Mutating a nanobody against an AlpA family regulator

The target is an AlpA family transcriptional regulator from Alphaproteobacteria, possibly one domain of it: MKIIMKRGYCPKCLEELGVLNSPDQLRVLEAQGKFPRRVAPLMWDADEVDDWLERFTGIRPQRPVCDC

The starting nanobody is: QVQLVESGGALVQPGGSLRLSCAASGFTSSTGYMRWYRQAPGKEREWVATIRLKYGQTAYEDSVKGRFTISRDDARNTVYLQMNSLKPEDTAVYYCAKILIFDPDDGLYLSWGQGTQVTVSS

Structure prediction before any mutation:
């Protein structure tokens, strides 16, 4: 039986994607509804972040290779 | 502090080609995004193209798709805009920009270059 895992981004992945805001800066944006809320401590849903970046840059990012 | 200097603007004939350069200093990050904008006389500054520095992914405004190519030379910390099949409507001051902070209320926090003039006329 294949386990399907929800893909997530940690801060290292966000940095590689070009989201250079600190986790504290992101917490403010999340509270204001301006960035996807984290789904776990220091973890964001990858699809939501990809959608958000596409809206602001016009580019849906190729997902990074990062260790989380 | 990020500093951007555009160059390569010139007078060219319709159908001609031109390559703009944007030399960046004050940062060495291989991640993030850079963009080209342009501002024609009497018009507001408009987005032209975006490149994601790490992987070279790109996006273009519809009127330049297939004619303009944004690219980066990682070794020189320079972004280019190759402009082919130029039209009089492409006449503008071209600016490169670096996304510094994502802020939905103000759009994007950008660092701007000084601009380079491109004129397309016969």
């Amino acid at each position: 039986m294949k386990i399907i895992m929800k893909r997530g981004y940690c801060p290292k992945c966000l940095e590689e994607l070009g989201v250079l805001n600190s986790p504290d800066q992101l917490r403010v944006l999340e509270a204001q509804g301006k960035f996807p809320r984290r789904v776990a401590p220091l973890m964001w849903d990858a699809d939501e972040v990809d959608d958000w970046l596409e809206r602001f840059t016009g580019i849906r990012p190729q997902r990074p290779v990062c260790d989380c | 502090q990020v500093q951007l200097v555009e160059s390569g603007g010139a007078l060219v004939q319709p159908g001609g080609s031109l390559r703009l350069s944007c030399a960046a200093s004050g940062f060495t990050s291989s991640t993030g995004y850079m963009r080209w904008y342009r501002q024609a006389p009497g018009k507001e500054r408009e987005w032209v193209a975006t490149i994601r520095l790490k992987y070279g992914q790109t996006a273009y405004e519809d009127s330049v798709k297939g004619r303009f190519t944004i690219s980066r030379d990682d070794a020189r910390n320079t972004v280019y805009l190759q402009m082919n099949s130029l039209k009089p409507e492409d006449t503008a001051v071209y600016y490169c920009a670096k996304i510094l902070i994502f802020d939905p209320d103000d759009g994007l926090y950008l660092s701007w270059g000084q601009g380079t003039q491109v004129t397309v006329s016969s």

The site on the target includes E15 to N21, a stretch from Q25 to K34, a helix bearing hydrophobic W52, L53 and F56, and the loop from G58 to P64. Numbering is sequential along each chain, without an antibody scheme, and all mutations are in the nanobody. Structures and binding changes alike come from a model's prediction of each variant's interface, not from measurement. The starting nanobody is the current lead until a candidate improves on it.

The first candidate combines Y33L in CDR1 with D105W in CDR3, and predicted binding is weaker. Y33 hydrogen-bonds to the backbone of target L17, and D105 forms a salt bridge with target K34. Neither replacement offers the same chemistry, which may explain why the candidate cannot be placed reliably.

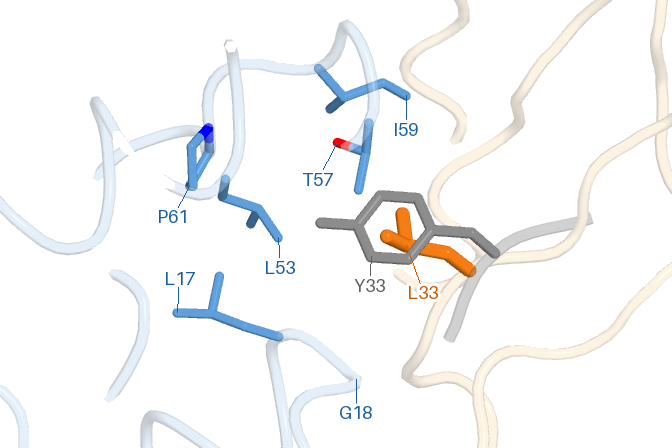
Y33L near target L17, T57 and I59, with the old side chain gray, the new one orange and the target's residues blue. These views use one predicted model apiece and draw its polar contacts as dashes; only those that persist from model to model count as bonds in the text.

With Q57Y in CDR2 and F102V in CDR3, predicted affinity falls. Q57 hydrogen-bonds to the backbone of target R60 and Q62, while F102 lies against target W52, L53, F56 and T57. Valine may be too small for that hydrophobic patch, but the new complex is uncertain and either mutation could be responsible.

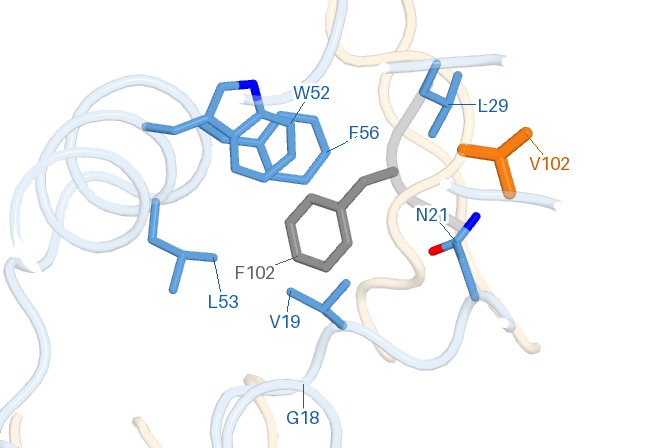
F102V beside target W52, L53 and F56.

T31N in CDR1 and P104W in CDR3 leave predicted binding about the same. N31 keeps threonine's hydrogen bond to the backbone of target E15 and also bonds to that of E16. W104 retains proline's contact with target K34 but not F56, and the nanobody's D105 loses its salt bridge. Gains and losses may cancel, and neither mutation is kept.

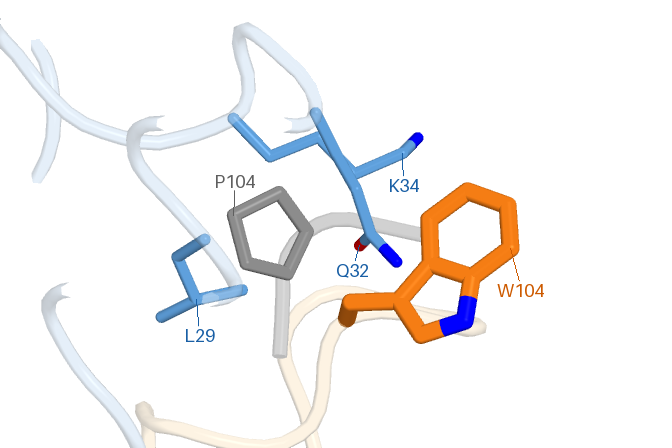
P104W near target Q32 and K34, with the old binder laid onto the new pose.

The predicted effect of Q57L with the CDR3 mutation L100D is negative. Leucine cannot make glutamine's hydrogen bonds to the target loop, and aspartate adds charge where L100 has no consistent contact. No dependable binding arrangement emerges to show which matters.

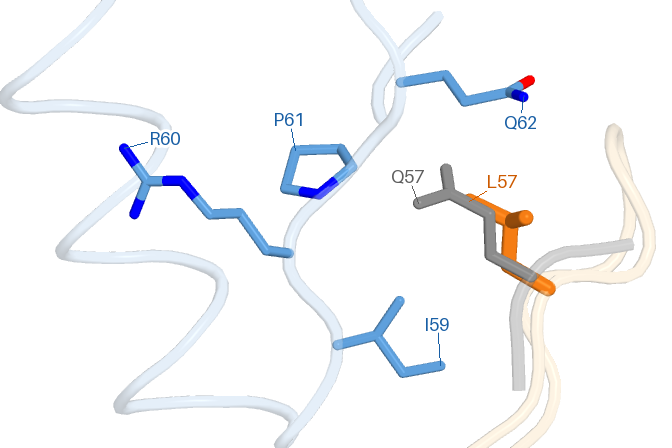
Q57L alongside target residues I59 to Q62.

Pairing Q57L with P104Y also weakens predicted binding. Besides removing glutamine's hydrogen bonds, it puts a bulky ring where proline meets target K34 and F56. The complex is too uncertain to interpret, and the starting nanobody remains the current lead.

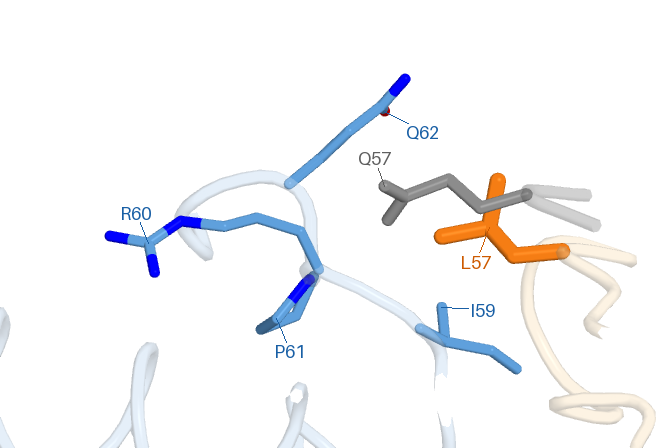
Q57L with target I59, R60, P61 and Q62.

With Y55Q in CDR2 and P104Q, the modelled interface improves. Y55 hydrogen-bonds to target E16, which Q55 only grazes. Q104 trades proline's packing for a hydrogen bond from its own backbone to target K34, plausibly using the amide hydrogen that proline lacks. Elsewhere, the nanobody's S29 gains contact with target L20, while the D105 salt bridge to the target disappears. Neither mutation can be credited alone, and both enter the current lead.

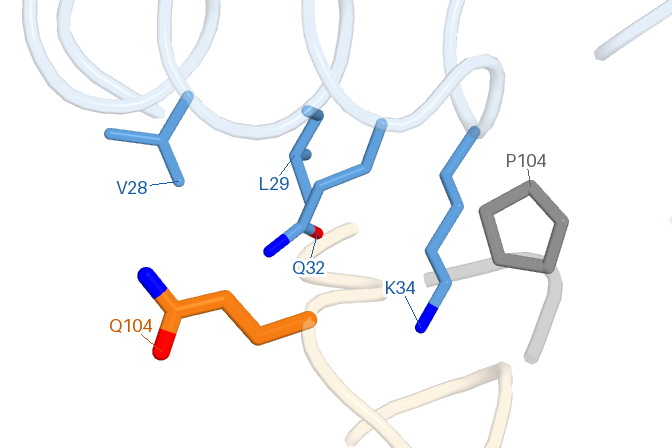
P104Q near target Q32 and K34, with the old binder superimposed on the new pose.

S29F in CDR1 and G107L in CDR3 lower predicted affinity. L107 rests on target F56, which glycine hardly reaches, but F29 loses serine's contact with target L20. The nanobody's T31 also loses its hydrogen bond, so disturbance of CDR1 may outweigh the added packing.

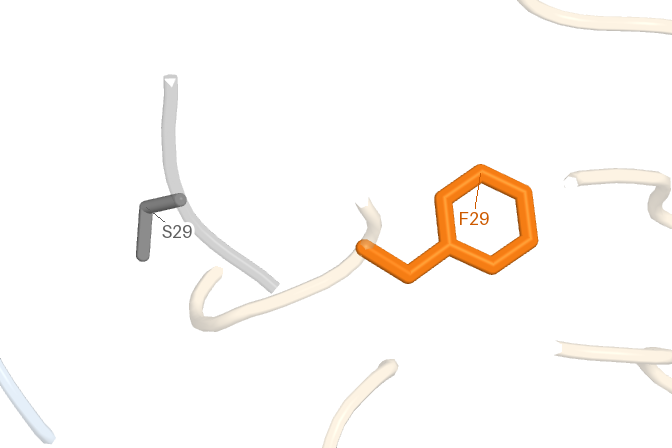
S29F with the old binder laid onto the new pose and no target residue close enough to draw.

For T31S with the CDR3 mutation L108P, predicted binding is far weaker. In the current lead, T31 bonds to the backbone of target E15 and L108 only brushes target F56. The candidate has no reliable placement, and these modest contacts do not explain so large a drop, though proline might distort CDR3.

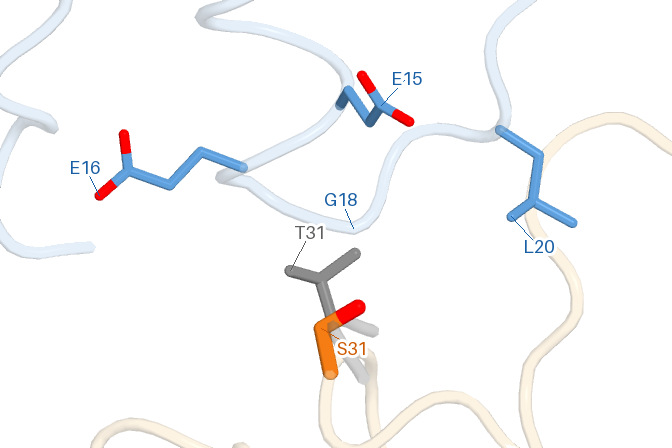
T31S near target E15, E16 and L20.

T31V and the CDR3 mutation I101Y have a positive predicted effect. Valine gives up threonine's hydrogen bond and sits loosely by target E15, E16 and L20, while Y101, like isoleucine, only skims target N21. The nanobody's T50 gains a hydrogen bond to the backbone of target T57, but the contacts offer no clear explanation. Both mutations are carried forward.

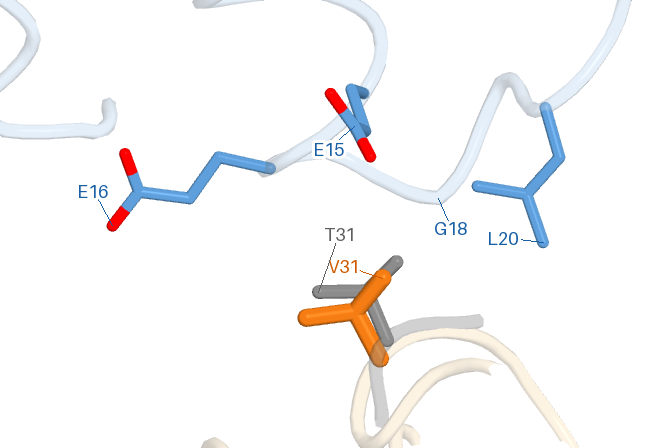
T31V beside target E15, E16 and L20.

When A59V in CDR2 accompanies F102W, the modelled interface deteriorates. V59 extends alanine's contact with target G58 to I59, and W102 keeps phenylalanine's partners while adding others, including the backbone of target G18. However, the nanobody's T50 and R52 lose hydrogen bonds to the target backbone, suggesting that the extra bulk shifts the fit.

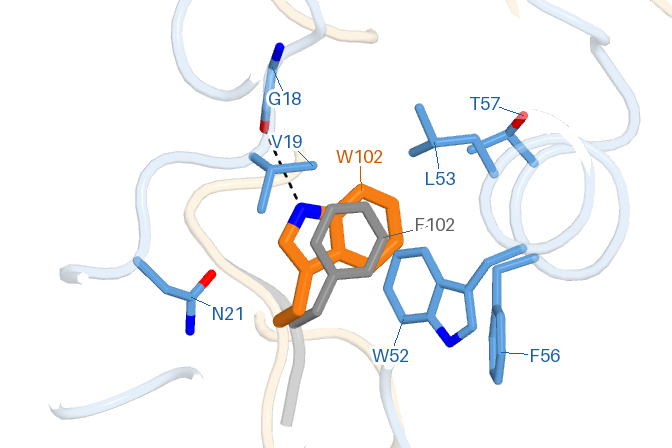
F102W among target G18, V19, W52, L53 and F56.

The next candidate carries R52M in CDR2 and Q104S, and predicted affinity rises. Arginine's hydrogen bonds to the backbone of target E16 and Q62 give way to methionine packing across target L17, I59 and P61, a nonpolar surface that probably suits it. S104 drops glutamine's contacts with target Q32 but preserves the backbone hydrogen bond to target K34. This becomes the current lead.

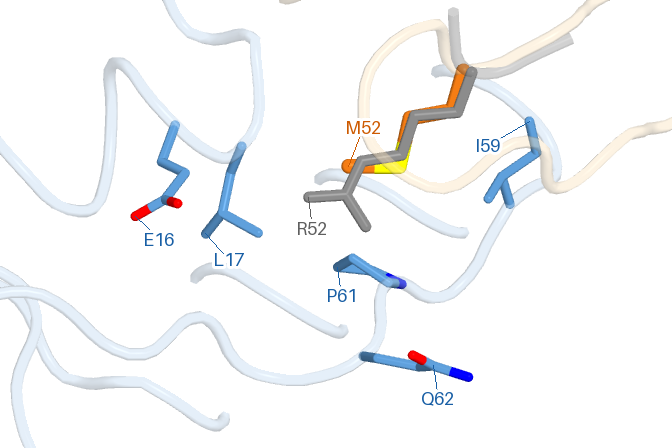
R52M beside target L17, I59 and P61.

Q55Y and Y101I restore two starting residues, with little change in predicted affinity. Y55 swaps glutamine's hydrogen bond to the backbone of target Q62 for one to target E16, and I101 meets target N21 much as tyrosine does. These look like even trades, and the current lead stays.

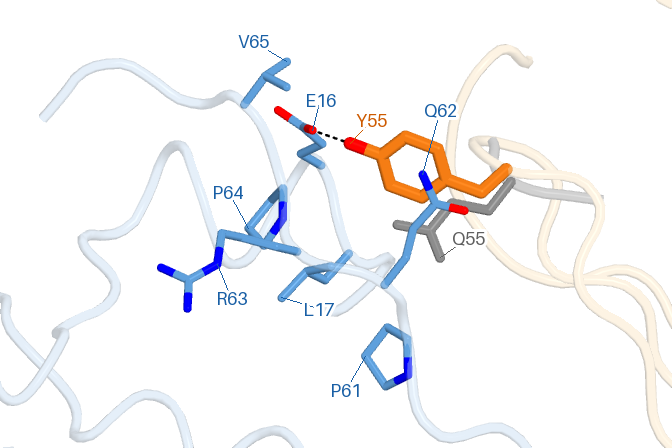
Q55Y near target E16, Q62 and P64.

Combining Q55Y with Y101W has a roughly neutral predicted effect. Y55 again bonds to target E16 and now also to the backbone of target V65, whereas W101 largely loses tyrosine's contact with target N21. Neither mutation is adopted.

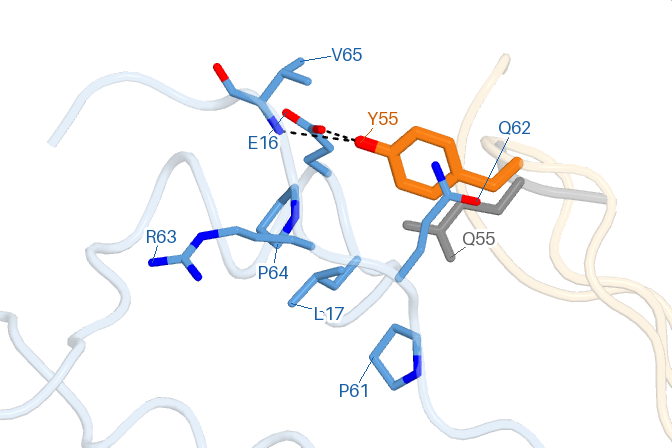
Q55Y with target E16, Q62, P64 and V65.

V31F and F102L make predicted binding weaker. F31 adds target E15 to valine's contact with E16. L102 still meets target W52 but leaves V19, L53 and T57 for N21, L29 and F35. Leucine may cover the target's helical patch less well than a flat ring, though its effect is not isolated.

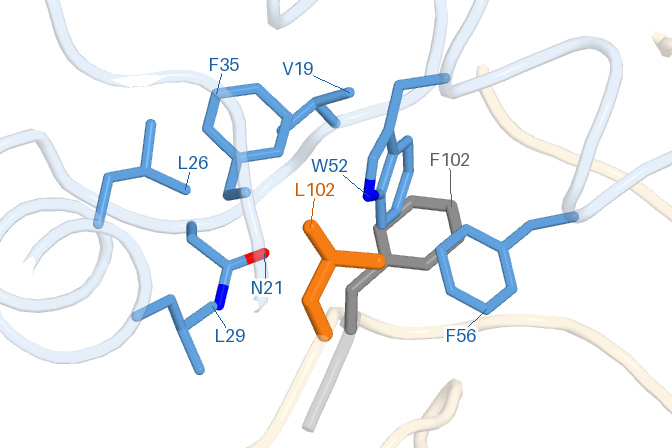
F102L among target V19, N21, L29, F35 and W52.

Q57L and L100D return on the current lead, and the modelled interface improves. L57 gives up glutamine's hydrogen bond to the backbone of target R60 and lies against target P61 as well as I59. D100, like leucine, scarcely reaches target L20. The same pair has a negative predicted effect on the starting nanobody, so context matters: perhaps L57 now forms a hydrophobic surface with the nanobody's M52. Both mutations are kept.

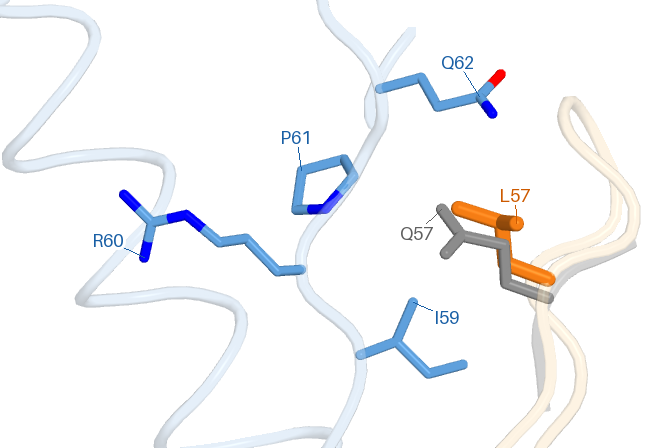
Q57L beside target I59, R60 and P61.

With D103V and G107L, both in CDR3, predicted affinity falls. D103 lightly touches target L29 and F56, and V103 grazes only L29. L107 loses glycine's faint contact with target F56. Such marginal contacts explain little, and the cost may lie in loop shape.

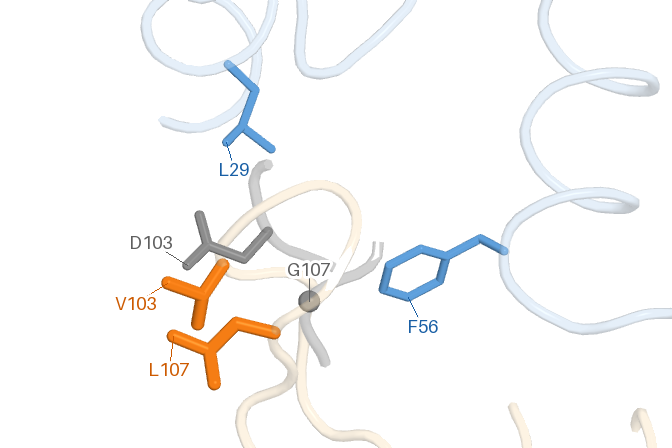
D103V and G107L with target L29 and F56.

Y33F with D105G has a negative predicted effect. F33 gains packing against target L53 and I59 but lacks the hydroxyl that bonds to the backbone of target L17, and G105 cannot form the salt bridge with target K34. Added nonpolar contact apparently does not repay these polar losses.

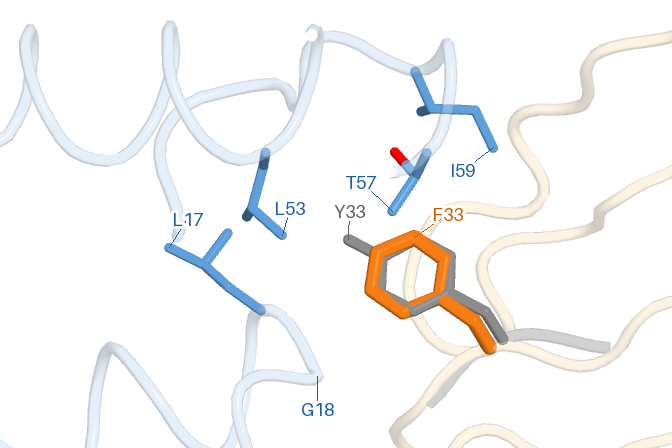
Y33F near target L17, L53, T57 and I59.

The best design overall carries T31V, R52M, Y55Q, Q57L, L100D, I101Y and P104S. Its predicted binding is far stronger than the starting nanobody's, and its interface is modelled with confidence: QVQLVESGGALVQPGGSLRLSCAASGFTSSVGYMRWYRQAPGKEREWVATIMLKQGLTAYEDSVKGRFTISRDDARNTVYLQMNSLKPEDTAVYYCAKIDYFDSDDGLYLSWGQGTQVTVSS

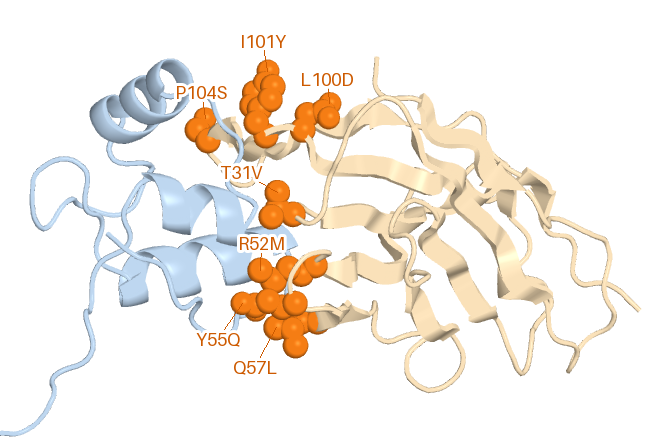
The whole final complex, with the target pale blue, the binder pale orange and side chains that differ from the start as orange spheres.

Against this target, the predictions favor two hydrophobic contact areas flanked by polar bonds, although paired mutations make each residue's role an inference. The nanobody's F102 covers target V19, W52, L53, F56 and T57, and candidates with valine, leucine or tryptophan there all fare worse. In CDR2, nonpolar M52 and L57 cover target I59 and P61, supported by the nanobody's small T50 and A59. Leucine at 57 is favored only after other changes are in place.

Around these areas, the predictions favor a tyrosine at 33 for the backbone of target L17, a lysine at 54 opposite target E16, an aspartate at 105 opposite target K34, and a polar serine or glutamine at 104. Nanobody positions 55 and 101 tolerate several side chains. The changes to avoid are resizing F102, removing the Y33 hydroxyl together with the D105 charge, and placing leucine at 107 or, possibly, proline at 108.